Side-chain changes in a minibinder against a RhuM family protein

The target was a virulence protein of the RhuM family from Bacteroidales, and the starting design was a 63-residue minibinder that lay against it with two helices and their connecting loop.

Target: MTMKGKDINSKVRQTITMDEHGNIVIPNGEIWMGEFEIADLFGVFGHTVRTQVKKIYRDGLLHPCTAERNIRVAEGRWLDVYSLEMVIALAFRIRSQRAKRLREHVIAMLTERHERFVMLLPARAGSPC

Starting design: PPLPPAQLSARERLIERMRRIMVKIVAAYKADRAARGPGEPDAFGDDPGTRRAFRRWERSLRQ

In silico complex, binder last:
């Protein structure tokens, strides 16, 4: 990983996880997740993830050129990883309790951030303090 | 003083990406429901909580 460490400084790809209390953790960085990381997040088998990815592409919701990357994880070893958008799309197609928690978390974030965006706009009020 | 952002923070950019894919997901859900006959299961199954949350969120986009 020497080239990645130098090119990205200490920046590495990040993943969505569920802590030991069942809380979803979505980091601010570049989110890319492999099939088995997604399967672990949702508590399902990898083939369930693969099947739903194929359906998502078939339906045209996402396209592989933007939703997938192939990364080198070790000498001679490659890993297909999926974008944030794919992970969220899968949460709405996979029937598991952990997928439901992610769906709910995303909707809550969007609802709360809509209100926060409105609060960020008052800078036009023009007070120097 | 808080900056009027010429540019969104990393967290705000993440949320915008989530919002954009959610619009597409809801559109796909609606298209799937329209193509199904009465009583056929949809891609989201019978989760009325998720449907209610979608409708609430969609209304918030229109302000």

From helix 1, binder residues L14, M18, I21, M22 and I25 covered a hydrophobic target surface that included L84, I88, F92, V106 and L110. From helix 2, A53, F54 and W57 rested against the target's F92, I107 and L110. Binder R17, D46 and D47 formed salt bridges with target E85, R95 and R103, respectively. All structures and effects described here were computed, not measured. Each variant was made from, and compared with, the best design up to that point, called the baseline.

1. D47N, in the binder's loop, left predicted affinity about the same. The aspartate had paired with target R103, whereas the neutral asparagine found no lasting partner. That salt bridge apparently contributed little, as is common where water competes for the charges. The starting design remained the baseline.

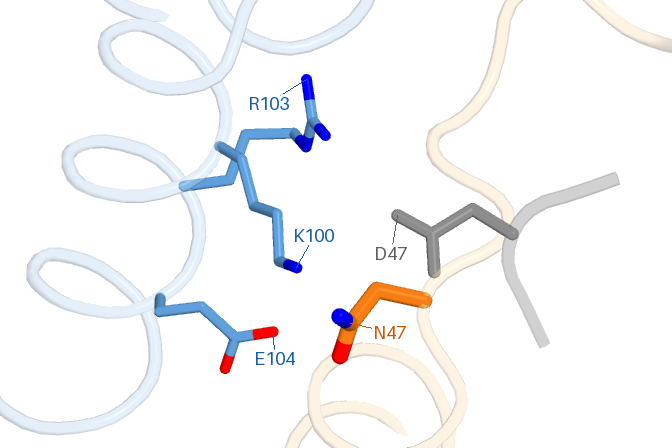
D47N beside target K100, R103 and E104, with the old side chain in gray, the new one in orange and target residues in blue. Only one of the repeated predictions is pictured each time, with dashes for its possible hydrogen bonds; some don't hold up in repeat predictions, and the text doesn't count them.

2. R56D, in helix 2, had no clear predicted effect and was not kept. The arginine had made no consistent contact, and the aspartate only grazed target I107. Binder F44 and W57 gained contacts with target R93 and I107, respectively, without evident benefit.

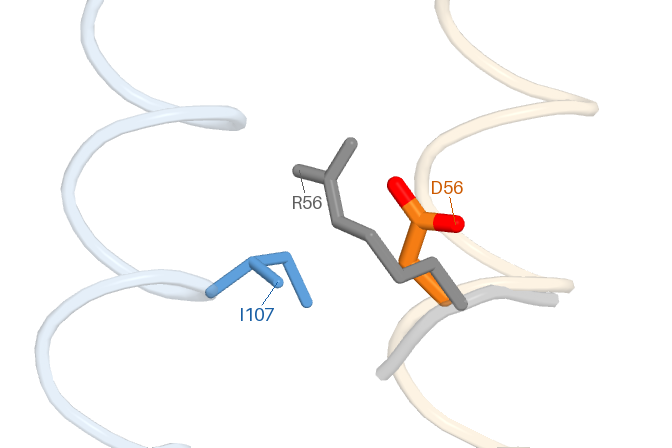
R56D near target I107, with the old binder superimposed on the new pose.

3. S60N, late in helix 2, matched the baseline in silico and was set aside. A hydrogen bond from the serine's backbone to target H114 gave way to contact between the asparagine and target T111, seemingly an even trade.

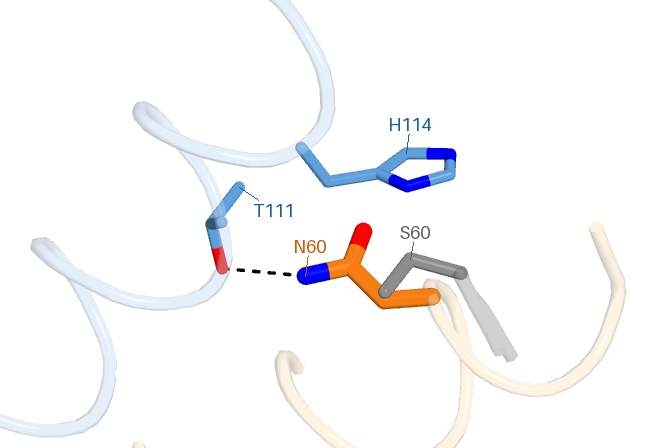
S60N with target T111 and H114.

4. D47M was expected neither to help nor to hurt. The loop again lost its salt bridge to target R103, but the flexible, nonpolar methionine lay against both that arginine and target F92. Together with D47N, this suggested that the position did not need a charge. D47 stayed.

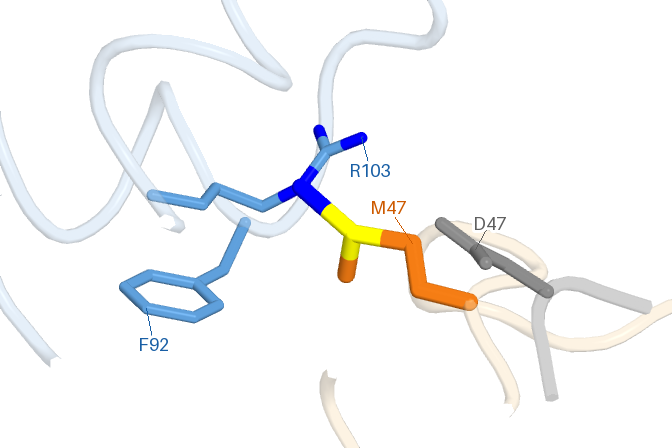
D47M with target F92 and R103.

5. W57F, in helix 2, gave higher predicted affinity and became the new baseline. Either ring rested on target L110, but with the smaller phenylalanine in place, binder M18 reached that leucine too. Binder I15 lost contact with target R113, and binder S60 its hydrogen bond to target H114. The more compact ring may have let both helices fit better around L110.

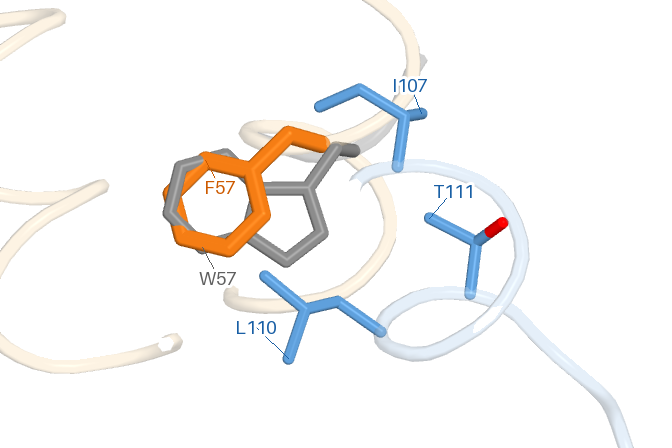
W57F with target I107, L110 and T111.

6. I21Y+F54M, one mutation in each helix, underperformed in silico and was dropped. I21 had fitted against target L62, E85 and I88; the tyrosine exchanged I88 for L61 and A89, while binder I25 lost its own contact with A89. M54 touched target F92, as the phenylalanine had. Crowding in helix 1 or the loss of an aromatic partner for F92 could have been responsible, but the mutations were not tested apart.

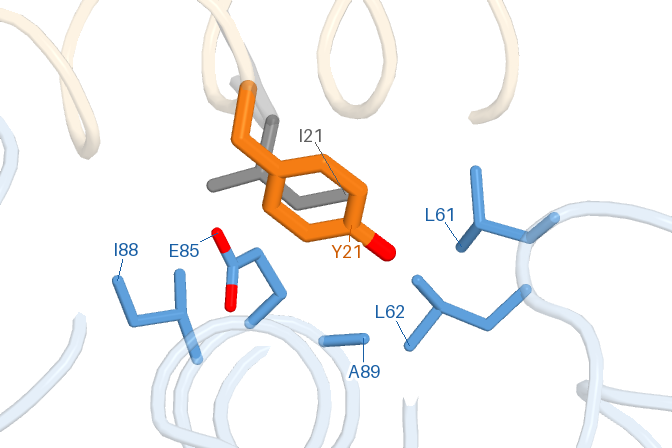
I21Y with target L61, L62, E85, I88 and A89.

7. I25Q+T50W, in helices 1 and 2, had a negative predicted effect and was discarded. The glutamine kept the isoleucine's contacts with target A89 and F92 but traded I88 for L61. The tryptophan lay against target F92 and R103, without the hydrogen bond that T50 had made to R103, and binder M22 parted from target I107. A polar amide on a hydrophobic surface and the missing hydrogen bond were both plausible costs.

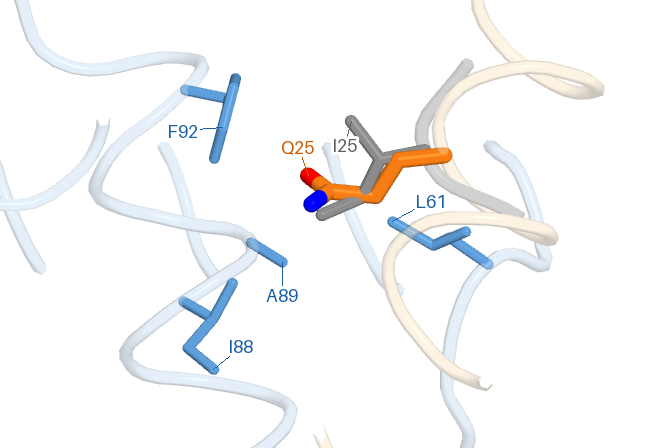
I25Q with target L61, I88, A89 and F92.

8. S60V made no appreciable difference to predicted affinity. The serine had touched target T111, and the nonpolar valine also reached I107 and L110. The binder shifted, gaining among other contacts a salt bridge from its R11 to target E112, while its M18 and M22 let go of target L110 and I107, respectively. Gains and losses may have cancelled, and S60 was retained.

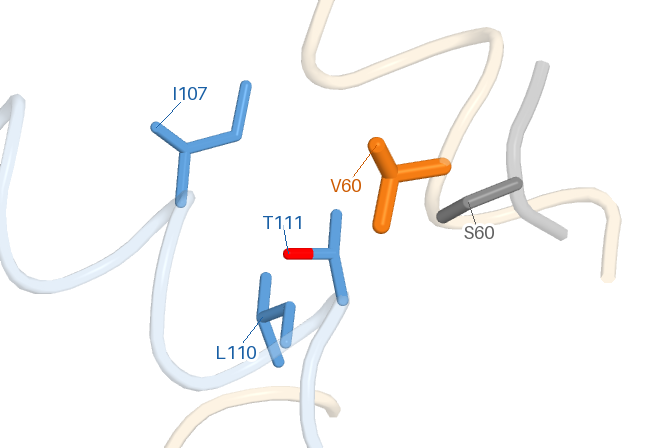
S60V with target I107, L110 and T111.

9. R56S performed about as well as the baseline in silico and was not adopted. In this baseline the arginine formed a hydrogen bond with target T111, which the short serine could hardly reach. The bond therefore appeared dispensable.

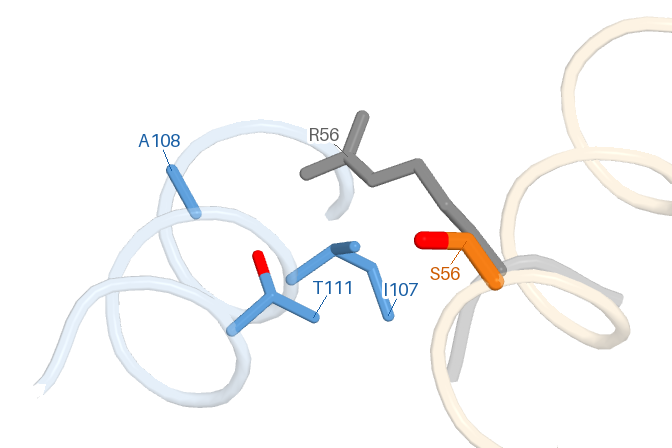
R56S with target I107, A108 and T111.

10. K24Y, in helix 1, had a neutral predicted effect. The lysine had lain against target L61, whereas the tyrosine only brushed it, and binder M18 lost contact with target L110. The ring seemed to find little surface to cover, and K24 stayed.

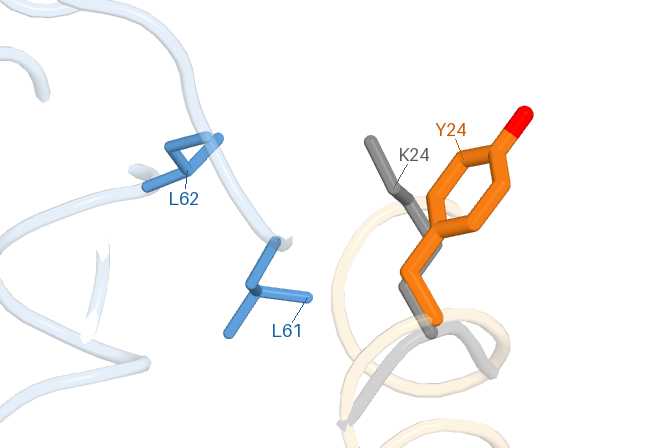
K24Y with target L61 and L62.

11. A53L, in helix 2, outperformed the baseline in silico and was carried forward with W57F. The alanine had reached only target I107, while the leucine extended to R103 and E104 as well. Binder F57 also gained contact with I107, although binder L14 and T50 lost theirs with target L84 and F92. Arginine and glutamate have nonpolar stems, and the leucine probably filled open space between these and I107.

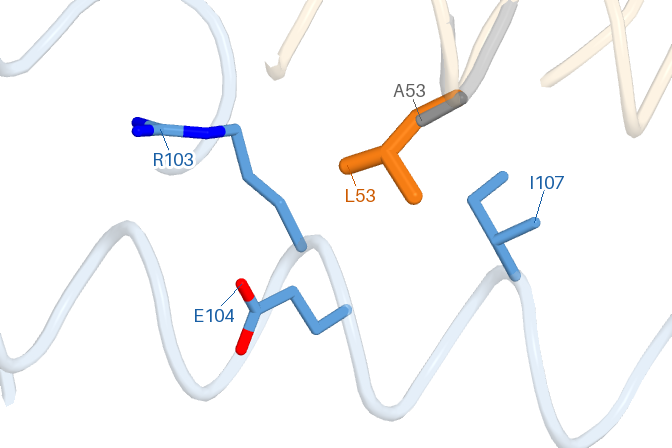
A53L with target R103, E104 and I107.

12. D42S+G45A, both in the loop, was expected to help, and the pair joined the baseline. Both original residues had only skimmed target R95. Now the backbones of binder S42 and F44 formed hydrogen bonds with R95, and the backbone of A45 bonded to that of target F92. Binder T50 also regained its contact with F92 and its hydrogen bond to target R103. Alanine restricts a backbone more than glycine, and serine removed a charge; either or both may have settled the loop into a shape suited to these bonds.

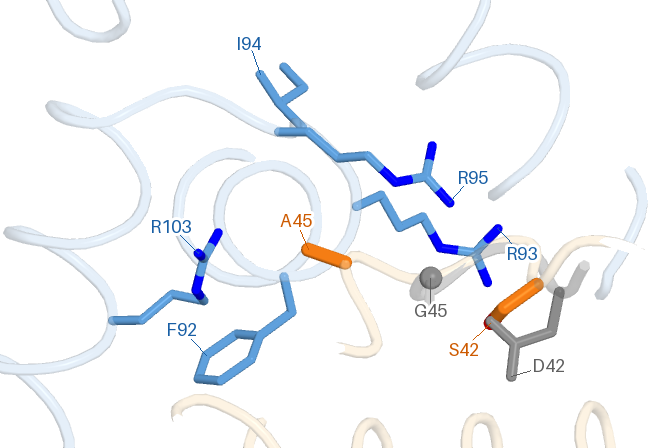
D42S+G45A with target F92, R93, I94, R95 and R103.

13. A43E+R56E, in the loop and helix 2, left predicted affinity essentially unchanged and was not kept. A43 had scarcely met the target, whereas E43 formed salt bridges with target R58 and R93 but also approached the like charge of target D59. E56 preserved the arginine's contacts with target I107 and T111 and added a hydrogen bond to T111. Repulsion and the cost of shedding water may have offset the new bonds.

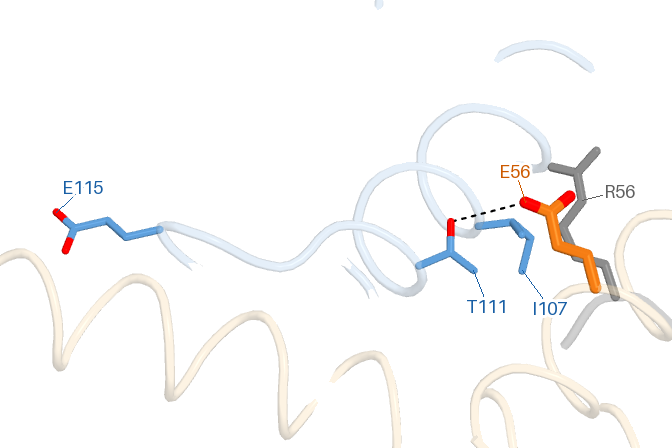
R56E with target I107, T111 and E115.

14. I15L+I21V, both in helix 1, came out level in silico, so the baseline stood. The leucine made firmer contact with target M109. The smaller valine kept target E85 and I88 but lost L62, and binder K24 lost its hydrogen bond to the backbone of target L61. These conservative mutations may each have been harmless, or may have balanced one another.

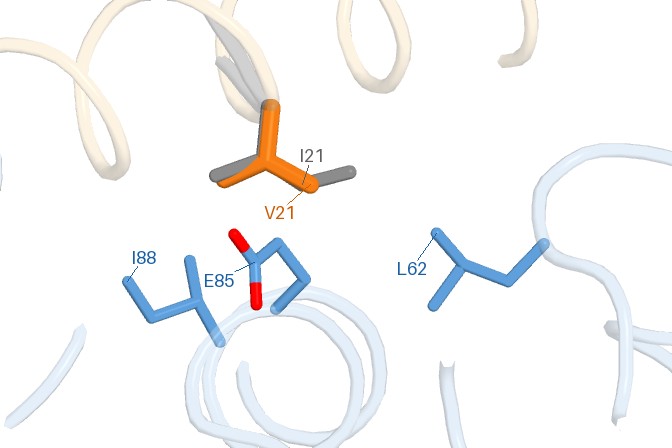
I21V with target L62, E85 and I88.

15. F54I was predicted to bind about as well as the baseline and was not carried forward. The phenylalanine had rested against target F92, which the isoleucine met only glancingly. An aromatic ring here was apparently not essential, perhaps because other binder residues already surrounded F92.

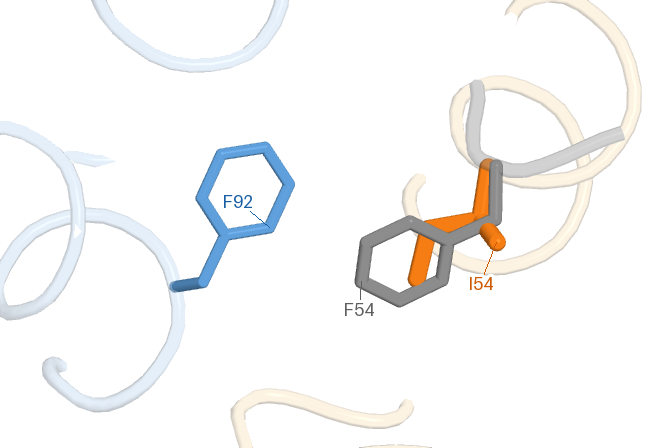
F54I with target F92.

16. R11S, early in helix 1, had no clear predicted effect. The arginine had leaned on target N28, and the serine was almost out of reach, while binder I15 gained contact with target L110. The long side chain seemed to add little, and the baseline was unchanged.

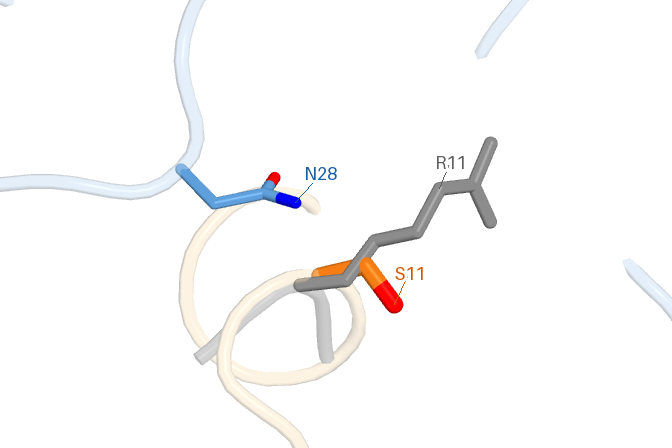
R11S with target N28.

The best design was variant 12, which carried D42S+G45A+A53L+W57F and had far higher predicted affinity than the starting design.

Final design: PPLPPAQLSARERLIERMRRIMVKIVAAYKADRAARGPGEPSAFADDPGTRRLFRRFERSLRQ

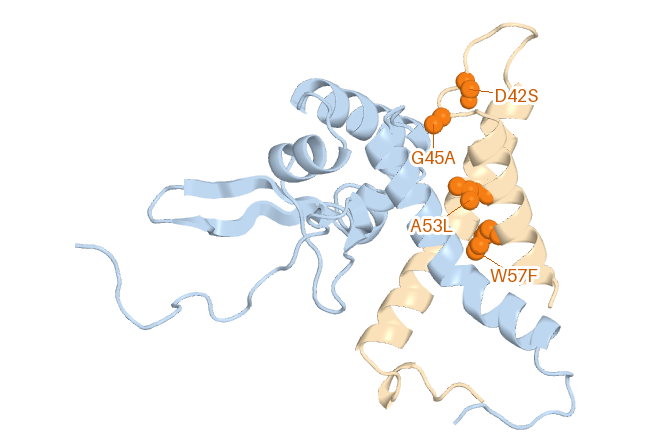
The final complex, with the target in pale blue, the binder in pale orange and the side chains of D42S+G45A+A53L+W57F as orange spheres.

Overall, the predictions favored a binder that covered the target's hydrophobic surface around I88, F92, V106, I107 and L110 with well-fitted nonpolar side chains. In helix 1, this meant methionines at 18 and 22 and branched aliphatic residues at 21 and 25. In helix 2, leucine was preferred to alanine at 53 and phenylalanine to tryptophan at 57, so fit seemed to matter more than size. In the loop, S42 and A45 were favored as a pair, with backbone hydrogen bonds to target F92 and R95.

The predictions disfavored I21Y+F54M and I25Q+T50W. Each cost the mutated helix 1 residue its contact with target I88, which argued for caution with a bulky ring at 21 or a polar group at 25, though neither was isolated. Binder positions 11, 24, 47, 56 and 60 tolerated the changes tried, and adding or removing salt bridges around the hydrophobic core did little for predicted affinity.